Designing a nanobody against a bacterial DUF2203 family protein

The target is a bacterial DUF2203 family protein, possibly a single domain of it: MADQTTSDVKTFSVEQAQRALVYVRPILEELRSLFREFTDLREALADRSLIGNKRGEKIDRLEVVKDEIIRCSDEIERLGAQVKSFEEGLIDFPYRRPSGAIVLLCFKLGEEAITHWHEAEAGFGGRRPLNTLD

The starting nanobody, numbered sequentially rather than by an antibody scheme, is: QVQLVESGGGLVQAGGSLRLSCAASGSSVTPDKMGWYRQAPGKQRELVAAITLDGTIKYADSVKGRFTLSRDNAKNTVYLQMNSLKPEDTAVYYCNVEFVREYWGQGTQVTVSS

In silico complex, binder last:
């Protein structure tokens, strides 16, 4: 946290983050759906009565789902955004303040746009309205 | 992303005890695997203890009977109780959590003086 260097992090202007969100939102929706399927498959495979071909099919599907989650996550990471919760569809976009400090533009699936930001260590619960950002 | 917070390391005399704790945040689901690895200077990182989703616990031979791993699923937290510590246990201890991919803590130093 205190050792964070601002030169190592890709950052977004507010406008850049809003535009990136158009691209990212469907990927984030897919991630949330894939993660739910991942957890459902794990729960099903924990059932000792699941055997034979039906068990094998779920094992095969679990492997595919894991690969897809990784692929989608890597795509978002390459853009410089940070998925903070697959389950809730929570994503942050790094933003450089005029001071040089890095903070996070925050979006959650269900919201219409990026409308909040927070300090790196504050998380979703500490987010503030975008109009308070310099 | 999953974040790991490790605590409980420090300096202790041989024969003493320490308890390490690792809390995983950023996900509400139980990890496939949680545990501890350690790395002494100049050596490769090695497994100390891990617990899988089904509750199976595996220990390194060198710590069996001395270390106990336990898990609190409500808090996504794993604990390592280390008893009868030896100088050979001196290392940086890393929390390891596996979901779809692996996550590693920053490490906590454990130093056992003779």

All structures and effects on binding here are computed predictions, not measurements.

How would you characterise the effect of changing the nanobody's Asp32 to Gly? Unfavourable: predicted binding suffers. In the parent, the best design so far, this CDR1 aspartate lies against the target's Arg42 and forms a salt bridge with it. Glycine cannot pair with that charge, and the variant has no reliably modelled pose.

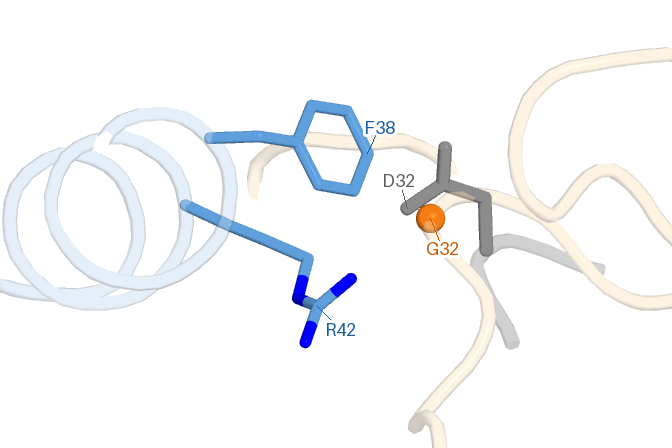
Asp32 to Gly near Phe38 and Arg42, with the old side chain in gray, the new residue in orange and target residues in blue. Here and below, any dashes link polar atoms that lie close in one sampled model; the text follows the consensus of the predictions, so the two can differ.

What is the expected effect of Pro31 to Asn, in CDR1? It is expected to diminish binding. Proline only grazes the target's Arg42, yet with asparagine the binder's placement becomes uncertain. The rigid ring may help shape the loop.

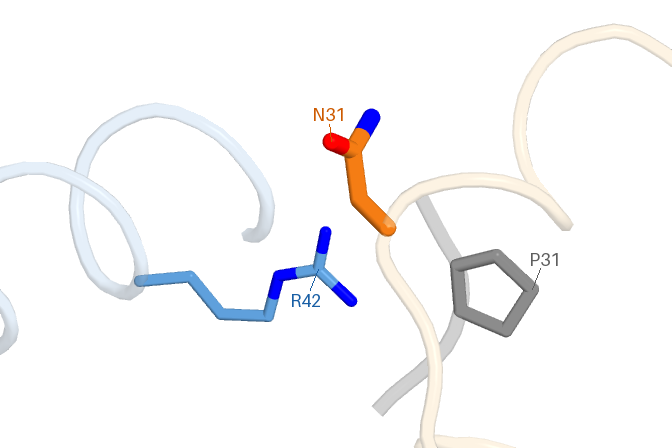
Pro31 to Asn near Arg42, with the variant laid onto the parent's pose.

Is Phe99 to Leu, in CDR3, good or bad for binding? Good, by a large predicted margin. Phenylalanine only brushes the target's Phe38, Arg42 and Lys66, whereas leucine nestles against Phe35 and Phe38. The smaller, more flexible side chain probably fits this aromatic patch better. The binder's Ser28 also gains a backbone hydrogen bond to the target's Glu87. This variant becomes the parent.

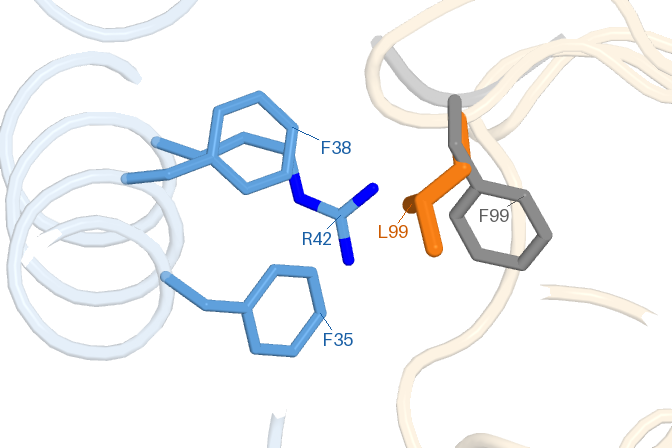
Phe99 to Leu beside Phe35, Phe38 and Arg42.

How does Pro31 to Val affect binding? Unfavourably, in the prediction. Valine, like proline, hardly reaches the target's Arg42, and the binder's Asp32 gains packing there, so the contacts do not explain the decline. With both polar and hydrophobic replacements doing worse, proline's backbone constraint seems the likelier asset.

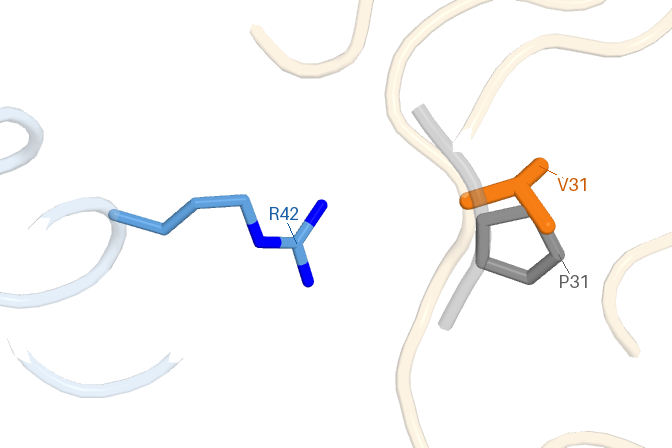
Pro31 to Val beside Arg42.

What should we expect from Thr30 to Gly, in CDR1? Weaker predicted binding. The backbone hydrogen bond to the target's Arg42 survives, but the binder's Leu53 loses its packing on that arginine while Asp32 gains some. Threonine's branched side chain may help hold the loop in position.

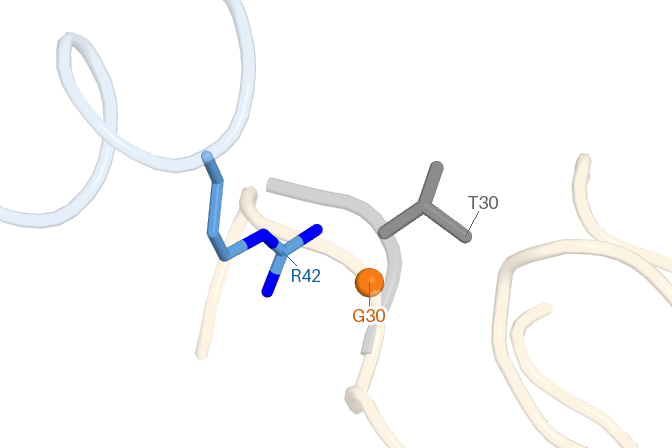
Thr30 to Gly beside Arg42.

Good or bad for binding: Val29 to Asn, in CDR1? Bad, as modelled. Valine rests on the target's Phe35 and Thr39. Asparagine keeps the Phe35 contact and makes hydrogen bonds to Thr39 and Arg42, but these perhaps fail to repay the cost of taking a polar amide out of water.

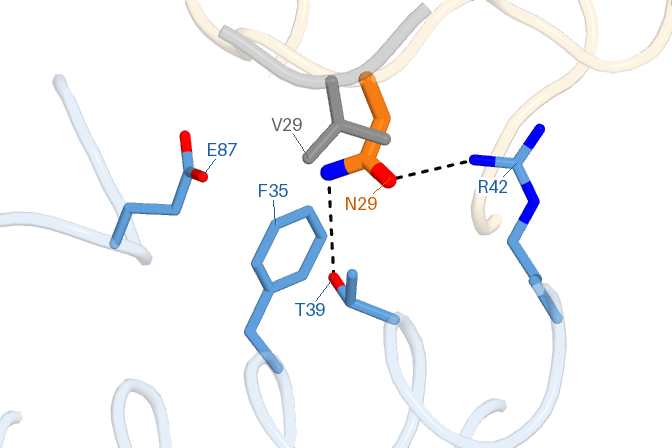
Val29 to Asn among Phe35, Thr39, Arg42 and Glu87.

How would you describe the effect of Arg101 to Gln, in CDR3? Favourable: predicted binding improves. Arginine lies against the target's Ile70 and forms a salt bridge with Asp74, while glutamine keeps only the Ile70 contact. The contacts alone do not account for the gain, though a neutral side chain may sit more easily beside isoleucine. Gln101 joins Leu99 in the parent.

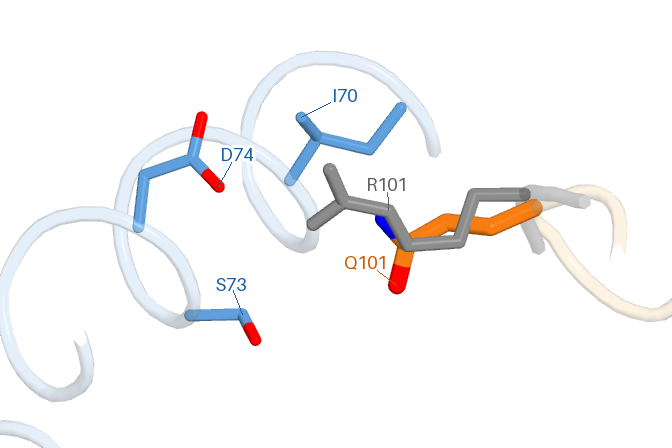
Arg101 to Gln near Ile70, Ser73 and Asp74.

What is Asp32 to Trp expected to do? It is expected to diminish binding greatly. The salt bridge with the target's Arg42 disappears, and the binder adopts a different pose, with tryptophan against Phe35, Phe38 and Thr39. Taken with the glycine result, this suggests that the charge pair helps orient the nanobody.

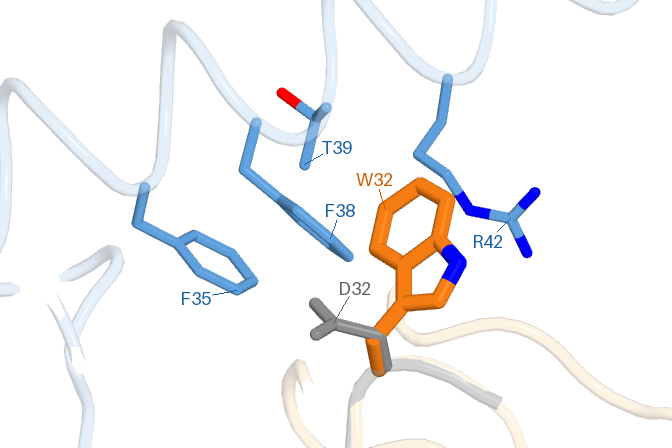
Asp32 to Trp near Phe35, Phe38, Thr39 and Arg42, with the parent laid onto the variant's pose.

Is Gly26 to Glu, in CDR1, good or bad? Bad for predicted binding. Both residues merely skim the target's Lys84 and Ser85, so the new acid gains no salt bridge. Meanwhile, the binder's Ser27 hydrogen bond and Ser28 backbone hydrogen bond to the target's Glu87 are lost. Glycine may permit a backbone shape that brings these neighbours into place.

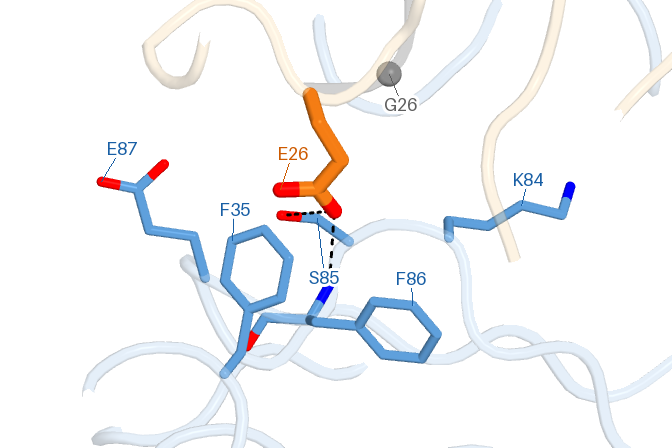
Gly26 to Glu near Lys84, Ser85, Phe86 and Glu87.

How would you characterise Leu53 to Ala, in CDR2? Unfavourable: modelled binding suffers. Leucine leans on the target's Arg42, whose long side chain offers some nonpolar surface. Alanine makes no lasting contact with the target, although that alone does not establish the cause.

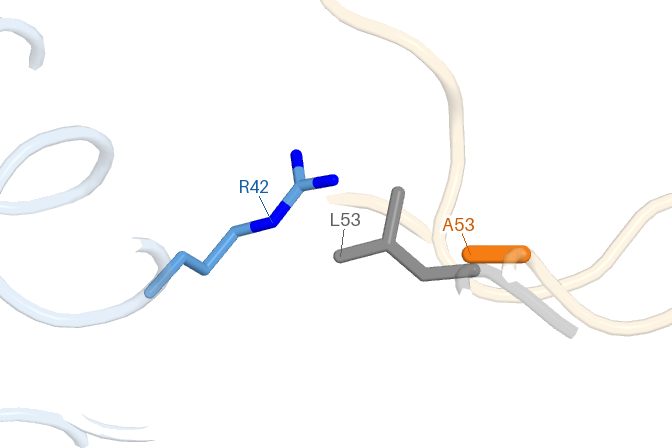
Leu53 to Ala beside Arg42.

In short, what is the expected effect of Val29 to Leu? It should diminish binding, according to the prediction. Leucine retains valine's contacts with the target's Phe35 and Thr39 and also reaches Phe38 and Arg42. Touching more need not mean fitting better: since asparagine also does worse, the site seems to suit valine's compact, nonpolar shape.

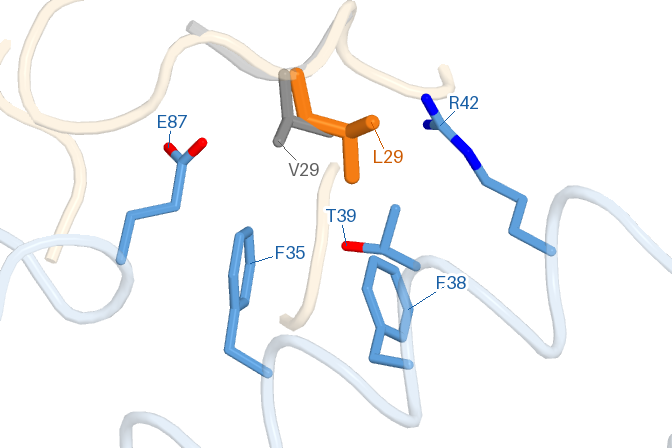
Val29 to Leu among Phe35, Phe38, Thr39 and Arg42.

Good or bad for binding: Thr30 to Arg? The prediction is bad. The backbone hydrogen bond to the target's Arg42 persists and the new side chain adds no contact, leaving no clear explanation at the interface. Like glycine, arginine lacks threonine's branching next to the backbone, which may matter for loop shape.

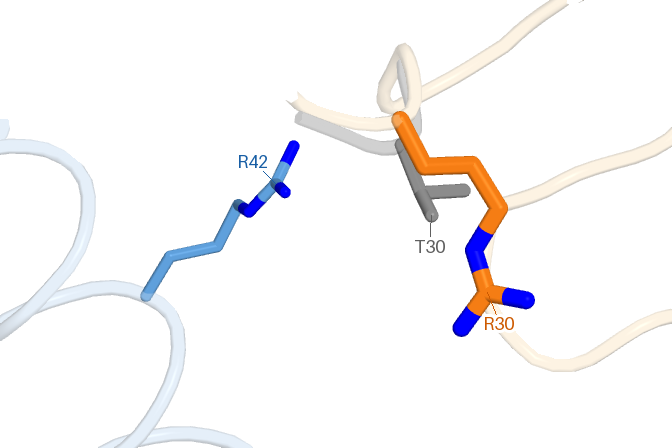
Thr30 to Arg beside Arg42.

What effect does Ser27 to Asp, in CDR1, have on binding? A favourable one: computed binding improves. Serine makes a hydrogen bond to the target's Glu87. Aspartate instead lies against Phe35, Ser85 and Phe86, and hydrogen-bonds to Ser85 and the backbone of Phe86 and Glu87. A carboxylate is a good acceptor for hydroxyl and backbone NH groups, which probably explains the gain. The binder's framework residues Gln1 and Gln3 also engage the target's Lys84, although Ser28 loses its backbone bond to Glu87. Asp27 is carried forward.

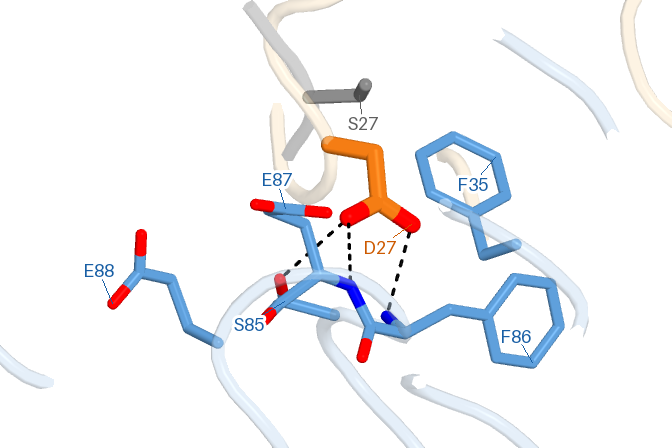
Ser27 to Asp near Phe35, Ser85, Phe86 and Glu87.

What is expected of Asp27 to Glu? It is expected to enhance binding. Glutamate keeps aspartate's contacts and also packs against the target's Glu87, despite their like charges. Its extra length may let the loop settle more comfortably: the binder's Gly26 gains a backbone hydrogen bond to Ser85, Ser28 recovers its backbone bond to Glu87, and Gln1 now touches Val83. This variant becomes the parent.

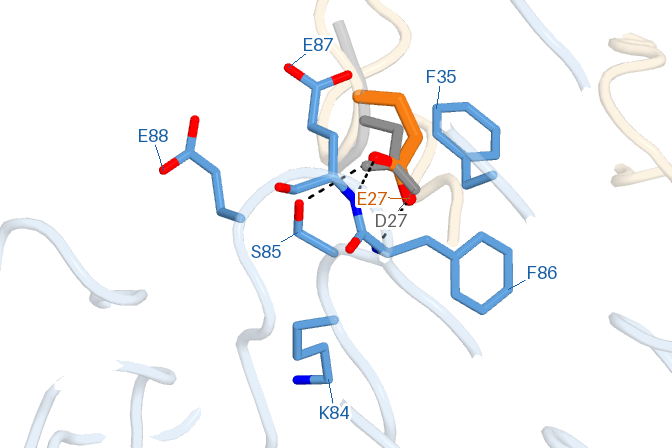
Asp27 to Glu near Phe35, Ser85, Phe86 and Glu87.

Is Leu53 to Ser good or bad for binding? Neither: predicted binding is about the same, and the parent keeps leucine. Serine gives up the contact with the target's Arg42, and the binder's Val29 comes off Phe35. Since serine and alanine both lose the Arg42 contact, that loss does not by itself explain alanine's poorer result, though the two variants have different parents.

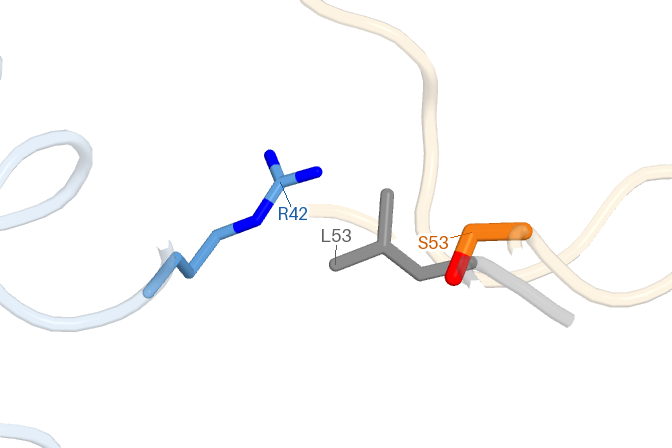
Leu53 to Ser beside Arg42.

The best design combines Ser27 to Glu, Phe99 to Leu and Arg101 to Gln. It has a confidently modelled interface and is predicted to bind far better than the starting nanobody: QVQLVESGGGLVQAGGSLRLSCAASGESVTPDKMGWYRQAPGKQRELVAAITLDGTIKYADSVKGRFTLSRDNAKNTVYLQMNSLKPEDTAVYYCNVELVQEYWGQGTQVTVSS

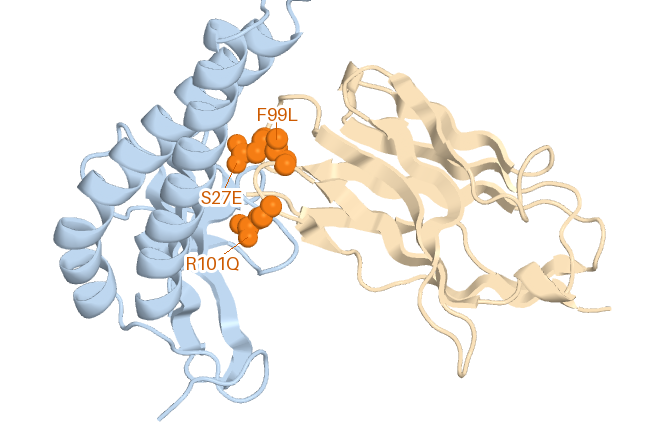
The final complex, with the target in pale blue, the binder in pale orange and side chains that differ from the start as orange spheres.

For this target, the predictions favor modestly sized hydrophobic side chains against its helices: the binder's Leu99 on Phe35 and Phe38, and Val29 on Phe35 and Thr39. The binder's Val100, never varied, spans those phenylalanines, Lys66, Ile69 and Ile70, and neutral Gln101 is preferred to arginine beside Ile70. The target's Arg42 is best met by the Asp32 salt bridge and the Thr30 backbone, while leucine at binder position 53 appears less essential. The target's stretch from Ser85 to Glu87 favors an acid at binder position 27, glutamate above aspartate, supported by hydrogen bonds from Gly26 and Ser28.

The predictions argue against replacing Gly26, Thr30 or Pro31, which may shape CDR1, and against removing the acid at 32. They also disfavor a larger or polar residue at 29, alanine at 53 and phenylalanine at 99.